Fitting a minibinder to ribosomal protein bS6

A tryptophan lies on the beta sheet of bS6, a small ribosomal subunit protein from Nitrospina sp., offering its broad ring to a binding partner. Our 67-residue helical minibinder starts out lying across that sheet. Every structure and outcome here is a computed prediction, untested at the bench.

The target sequence: MRSYQSVLIVKSDLDEAQVDRVLEKITEFLSKNNGSILKAEKWGKKRLAYRINKSRFGYYLNVYHTCESLKVPALEAAYKLYDLILKFLVIRLTDKQLELAMEHEYEVEAEEKKRSHVR

The starting binder: GYRKEIKRAIEKLKKFLERNPDSPDAPFARALLRAFTQREENGRSPADYSQYMAHYADFLKLVKEEQ

Modelled complex:
Amino acid sequence: MRSYQSVLIVKSDLDEAQVDRVLEKITEFLSKNNGSILKAEKWGKKRLAYRINKSRFGYYLNVYHTCESLKVPALEAAYKLYDLILKFLVIRLTDKQLELAMEHEYEVEAEEKKRSHVR
Amino acid sequence: GYRKEIKRAIEKLKKFLERNPDSPDAPFARALLRAFTQREENGRSPADYSQYMAHYADFLKLVKEEQ
Repeated sequence: MRSYQSVLIVKSDLDEAQVDRVLEKITEFLSKNNGSILKAEKWGKKRLAYRINKSRFGYYLNVYHTCESLKVPALEAAYKLYDLILKFLVIRLTDKQLELAMEHEYEVEAEEKKRSHVR
Repeated sequence: GYRKEIKRAIEKLKKFLERNPDSPDAPFARALLRAFTQREENGRSPADYSQYMAHYADFLKLVKEEQ
């Protein structure tokens, strides 16, 4: 069992409900490969160097997760078969890299800032 | 070949992060730096190299449009 970062580029014309369904599907792919999501971040719409499916944009999802290292090829195959994922990058993390990534919780900090200094 | 291009990408990513730590593209740059640093140390296959360079091209496009 090791820690990974999956940066996934999905179709940019998805609404929020469709993006959430993609995250549910990624959770399913991980579960079938003895992994689980640790943290998911929506990086948003970004311009691509080359068009994919006639679009110049992709929607970026960043997912920190676990996975059996022997199952990573199967996870990547599942990503490739899912038509909403345009491309992806799976990066193995050291324990220190994961610890640092988990300390930077952008969406949690934004909510805490909205409620700032109640604490 | 691949090693020189990876080293150049690492240098550019480090400089970008040093100069632009709060950029909305900094998280992507950190991910790429992590990926390239591991590639440099492990000497991975050309197929992995092409995948990493495609993502790096996307990053360069983003940075160029911000300037």

The binder's second helix covers that tryptophan, W43, and reaches the target's I91 and R92. Its third helix meets target residues K87 to L89 and the stretch from K46 to A49. Each variant is built on the running best, initially the starting design, and compared with it.

What do Y52W and D58A do together? Binder Y52 rests on target L89, while D58 touches L48, hydrogen-bonds to the A49 backbone and forms a salt bridge with K87. The variant ranks worse and is dropped. W52 still meets L89 and A58 touches A49 and Y50, but the binder shifts and loses its hydrogen bonds to the target's F88 backbone. Removing the aspartate's polar links may contribute, though neither substitution is tested alone.

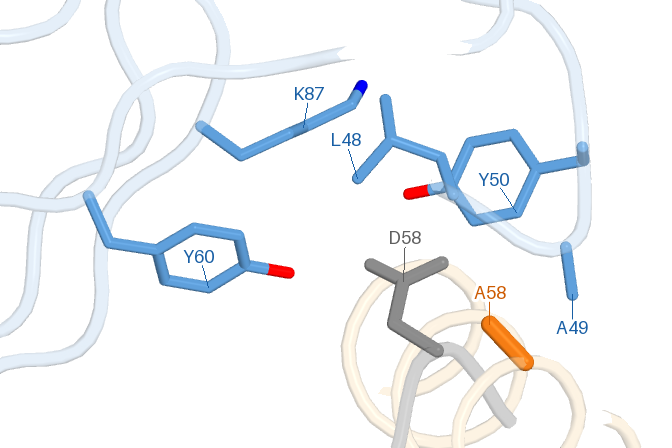
D58A near target L48, A49, Y50 and K87, with the old side chain in gray, the new one in orange and target residues in blue. The close-ups each come from a single predicted structure, whose polar contacts are dashed; some don't hold up in repeat predictions, and the text doesn't count them.

What about F28G with A31P? Binder F28 lies against target W43 and Y60, and A31 grazes Q5, V7, W43 and I91. The predicted effect is strongly negative, with no reliable placement of the binder. Glycine removes a large hydrophobic side chain and proline tends to break helices, so either could be responsible.

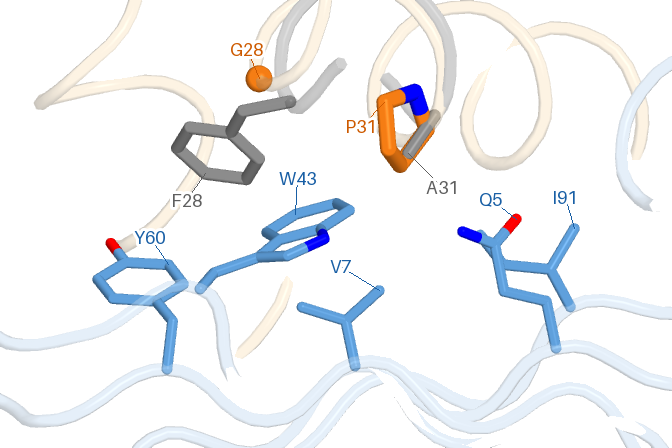
F28G and A31P beside target V7, W43, Y60 and I91.

How does Q38I fare? Binder Q38 hydrogen-bonds to the backbone of target R92. This variant is a poorer predicted binder, so glutamine stays. Isoleucine only brushes I91, R92 and Q97, and its side chain cannot hydrogen-bond, which probably explains the loss.

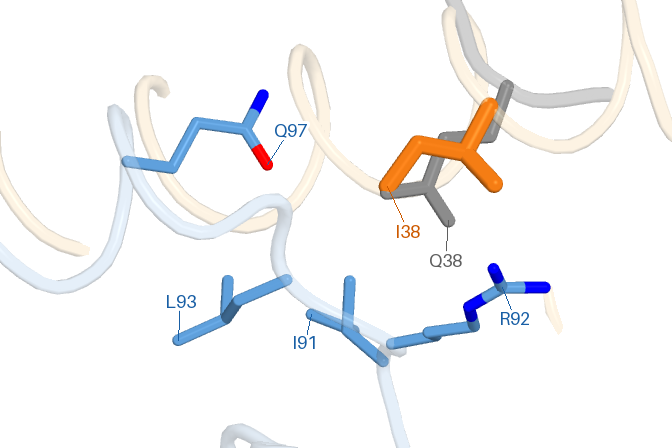
Q38I next to target I91, R92 and Q97.

What happens with P27G, where the binder's proline sits against target W43? The substitution is predicted to be harmful and is discarded. Glycine hardly reaches the tryptophan. It likely leaves too little surface against the ring, and may loosen the start of the helix.

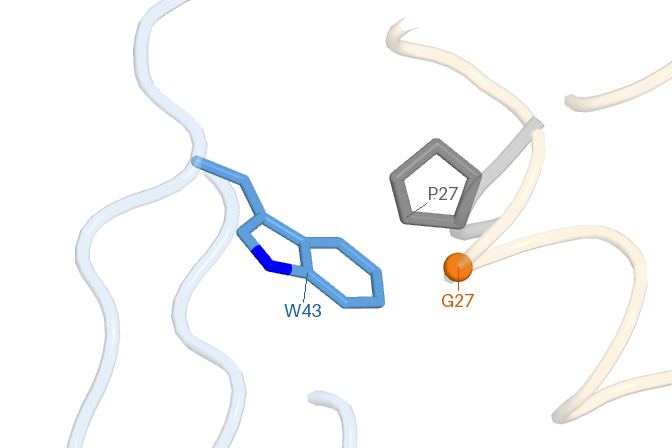
P27G beside target W43.

And R34N, replacing a binder arginine that hydrogen-bonds to target Q5? It ranks worse, and arginine remains. Asparagine touches and hydrogen-bonds to Q97 instead, while binder Q51 loses its bond to the target's F88 backbone. A short polar side chain may be a poor match for a spot bordered by the hydrophobic I91 and L93.

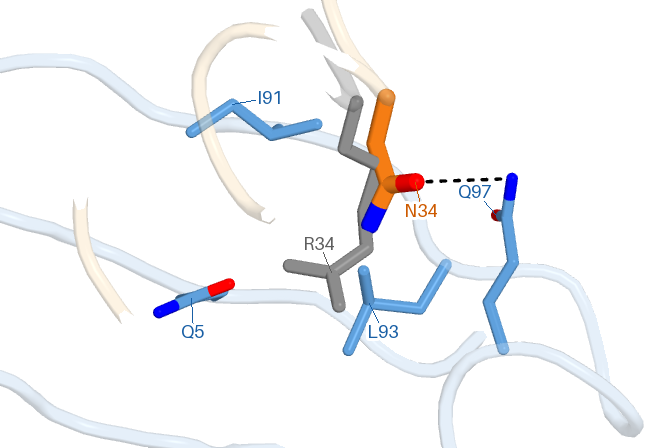
R34N among target Q5, I91, L93 and Q97.

What comes of F28L with A47R? Binder F28 contacts target W43 and Y60, whereas A47 sits in a binder loop with no lasting target contact. The variant is expected to be a stronger binder and becomes the running best. Leucine keeps both aromatic partners, and the new arginine stays clear of the target. Position 28 apparently needs no ring, but the contacts do not explain the gain.

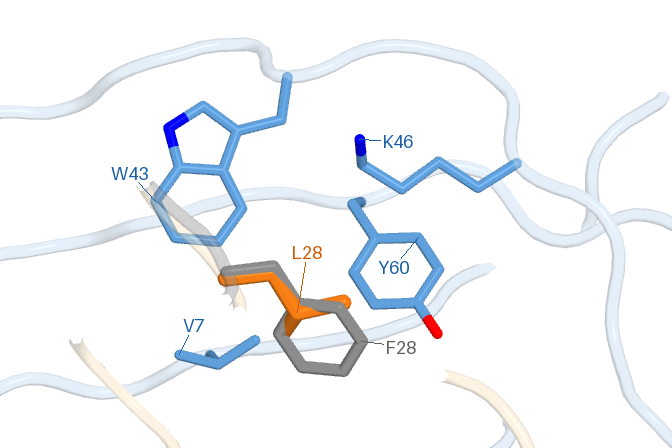
F28L against target W43 and Y60.

How do D25E and P27A compare? Binder D25 forms a salt bridge with target K46, and P27 leans on W43. The pair is predicted to be harmless, but brings no gain and is not kept. E25 loses the bridge, while A27 touches W43 and Y106. Unlike glycine, alanine seems to supply enough surface here, although the accompanying substitution blurs the comparison.

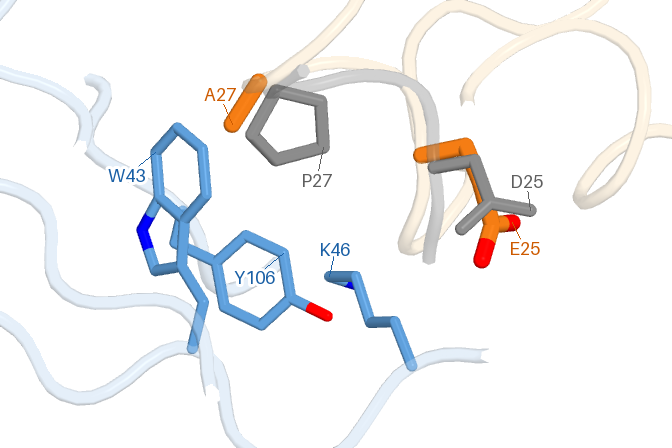
D25E and P27A near target W43, K46 and Y106.

What does H55I do? Binder H55 touches target K87, F88 and L89 and hydrogen-bonds to the F88 backbone. The predicted effect is positive, and the substitution is carried forward. Isoleucine gives up that bond but reaches I9 while staying against K87 and F88. A branched hydrocarbon probably suits this largely nonpolar patch well enough to outweigh the lost bond.

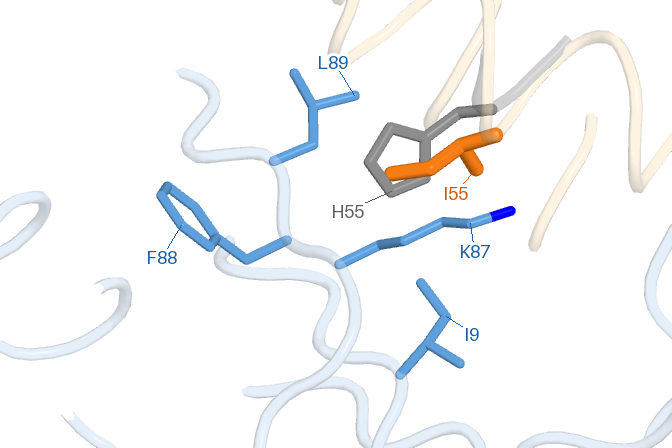
H55I among target I9, K87, F88 and L89.

What about A35L, at a binder alanine that touches target I91? It is predicted to be helpful and joins the running best. Leucine spans both L89 and I91, while binder Y52 eases away from L89. The larger side chain plausibly covers hydrophobic surface that alanine cannot reach.

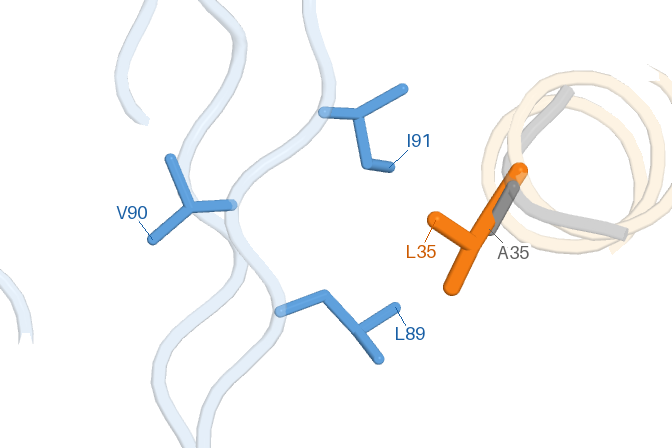
A35L beside target L89 and I91.

How do P27Y, A31D and Y52W fare as a group? Binder P27 rests on target W43, A31 skims Q5, V7 and I91, and Y52 now only grazes L89. The variant ranks far worse and is set aside. No dependable binding position emerges. A charge at 31, close to nonpolar side chains, is one suspect, but the bulkier rings cannot be ruled out.

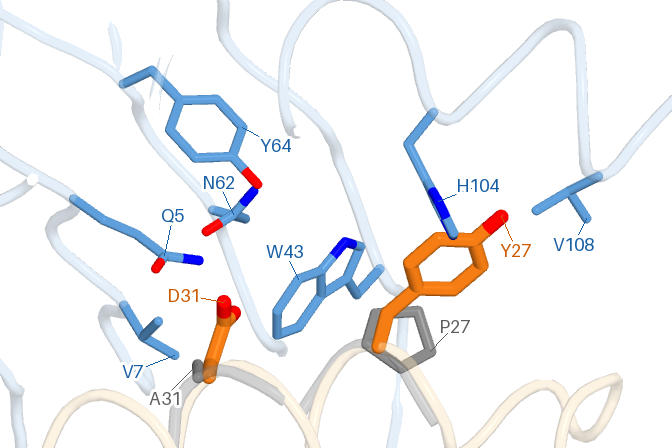
P27Y and A31D, overlaid on the earlier design's pose, near target Q5, V7 and W43.

What follows from Y2R, E40Y and K61V? Of these binder residues, only K61 consistently touches the target, at A49. The result is a better predicted binder, and all three substitutions are retained. Valine still meets A49, and the other two remain out of contact, so the interface offers no clear explanation.

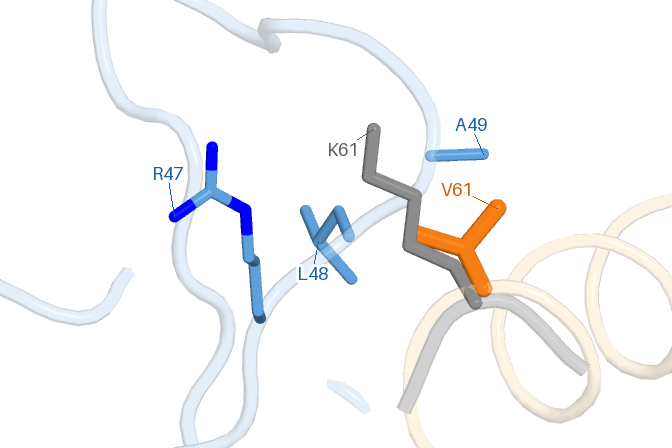
K61V alongside target R47, L48 and A49.

And I55R with E65S? Binder I55 now nestles among target I9, K87, F88 and L89, and E65 lies against R47. The variant is expected to be a much weaker binder and goes no further. Neither new residue holds a contact, and the binder shifts, losing Q51's bond to the target's F88 backbone. Arginine is probably ill suited to a nonpolar patch beside a lysine, though E65S may share the blame.

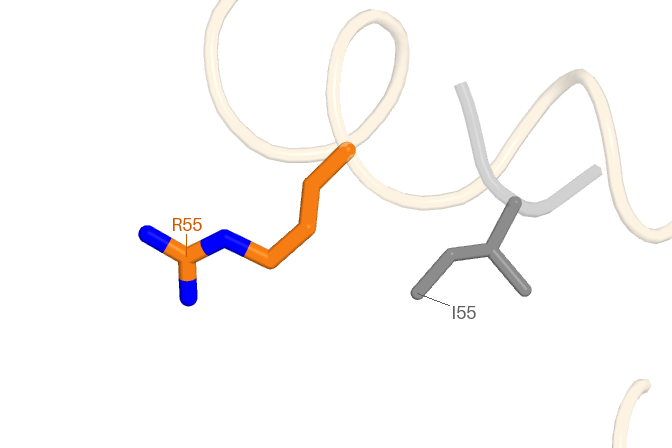
I55R, with the old binder overlaid on the new pose and no target residue near enough to draw.

What does L32M change, given that binder L32 only brushes target L89? The ranking is about the same, so leucine stays. Methionine makes equally light contact, suggesting this position lies at the margin of the interface.

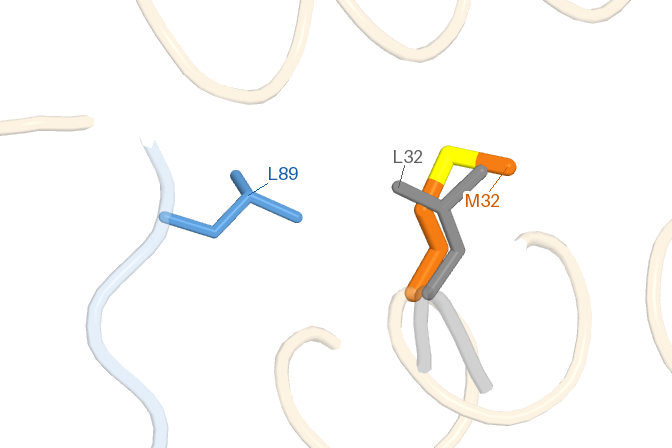
L32M near target L89.

What happens when A31E, I55F and D58Y arrive together? Binder A31 grazes target Q5, V7 and I91, I55 covers the patch around I9 and F88, and D58 links to L48, A49 and K87. The predicted effect is strongly negative, and none is kept. The binder adopts a different pose, with E31 on I91, F55 adding V7 to its partners, and Y58 moving to W43, K46 and Y60. The larger side chains may not fit the earlier arrangement, but their effects cannot be separated.

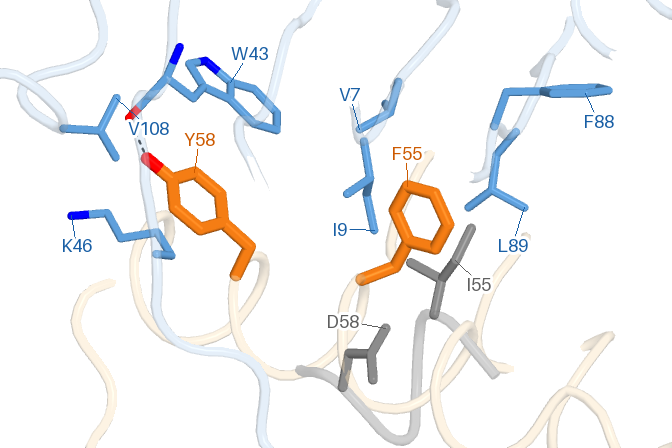
I55F and D58Y with target I9, W43, K46, F88 and L89.

How about D25N, R34I and E41N? Binder D25 pairs with target K46, R34 hydrogen-bonds to Q5, and E41 has no regular partner. This variant ranks better and becomes the running best. N25 hydrogen-bonds to K46, N41 stays out of contact, and I34 settles against I91, L93 and Q97. That hydrophobic packing is a plausible cause, consistent with asparagine's poor showing at 34, but the credit belongs to the set.

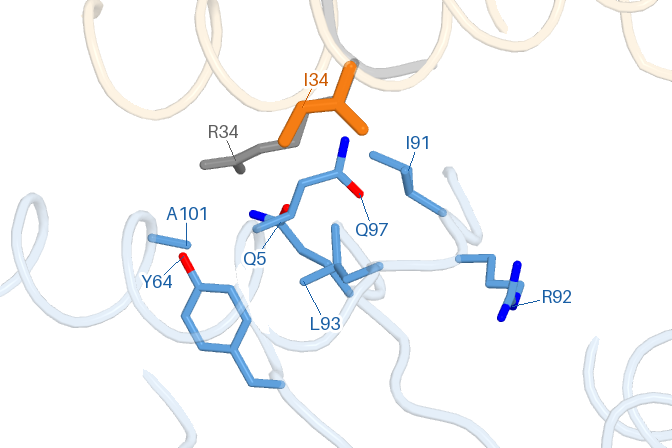
R34I against target I91, L93 and Q97.

What of L32Q, at the binder leucine that skims target L89? The predicted effect is neutral, and the running best stands. Glutamine also just grazes L89, so the position seems to accept polar and nonpolar side chains alike.

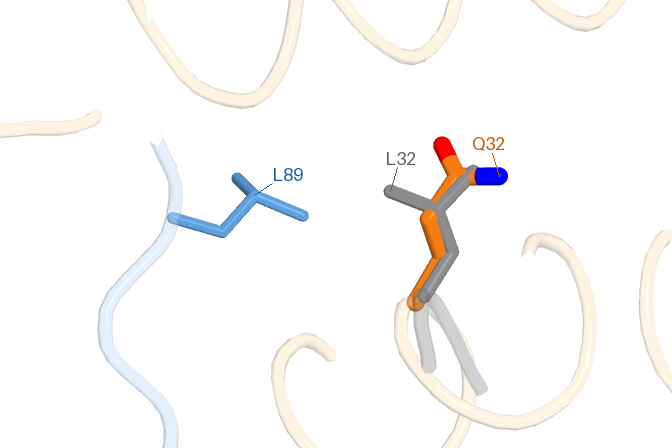
L32Q near target L89.

What do Q51S, A54S and K64A bring? Binder Q51 touches target F88 and hydrogen-bonds to its backbone, A54 brushes K87, and K64 makes no persistent contact. The variant ranks about level and is not adopted. S51 lets go of F88, S54 gains a hydrogen bond to K87, and A64 remains uninvolved. The gain and loss may cancel, or neither may matter much.

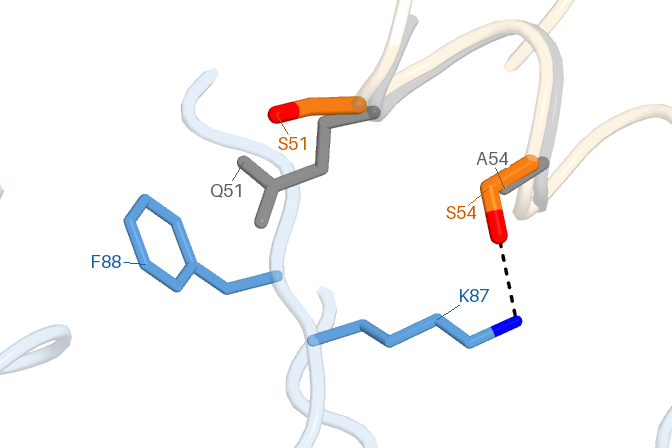
Q51S and A54S beside target K87 and F88.

And D22R, in a binder loop with no steady hold on the target? It is predicted to be harmless but no help, so aspartate stays. Arginine finds no lasting partner either, which likely explains why reversing the charge matters so little.

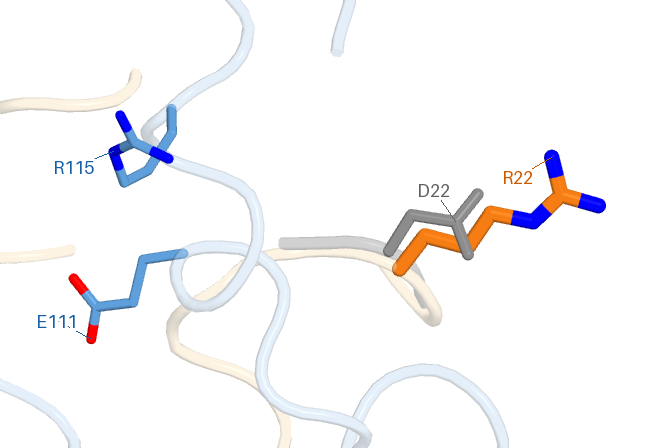
D22R with target E111 and R115.

The best design overall is therefore the one that adds D25N, R34I and E41N to the earlier Y2R, F28L, A35L, E40Y, A47R, H55I and K61V. It ranks far better than the start, and its interface is predicted with confidence.

Its sequence: GRRKEIKRAIEKLKKFLERNPDSPNAPLARALLILFTQRYNNGRSPRDYSQYMAIYADFLVLVKEEQ

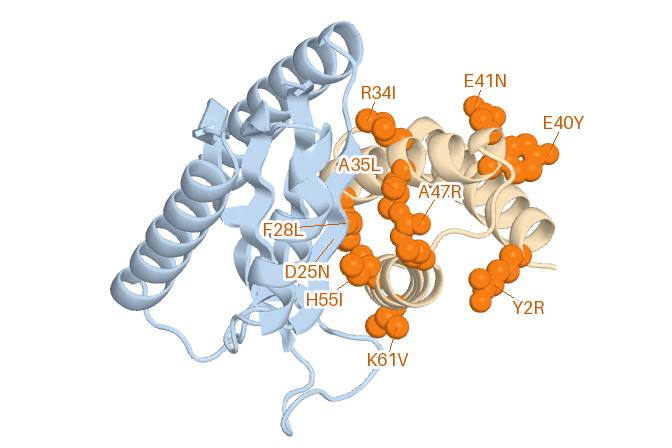
The final complex, with the target in pale blue, the binder in pale orange and side chains that differ from the start as orange spheres.

For this target, the predictions favor medium-sized hydrophobic side chains across the sheet. Binder L28 covers target W43 and Y60, I34 and L35 cover L89, I91 and L93, and I55 sits by I9 and F88. The gains at 35 and 55 are the clearest, since each is tested alone. Binder position 27 does well with proline, or perhaps alanine, against W43.

Around this core, the predictions favor keeping binder Q38 for the target's R92 backbone and, less certainly, D58 for A49 and K87. Binder V61, L62 and E65 line the target's K46 to A49 stretch, while positions 22 and 32 appear tolerant. Avoid glycine at 27, asparagine at 34 and isoleucine at 38. Glycine at 28, proline or acidic residues at 31, and arginine or phenylalanine at 55 also look risky, although each appears only alongside other substitutions.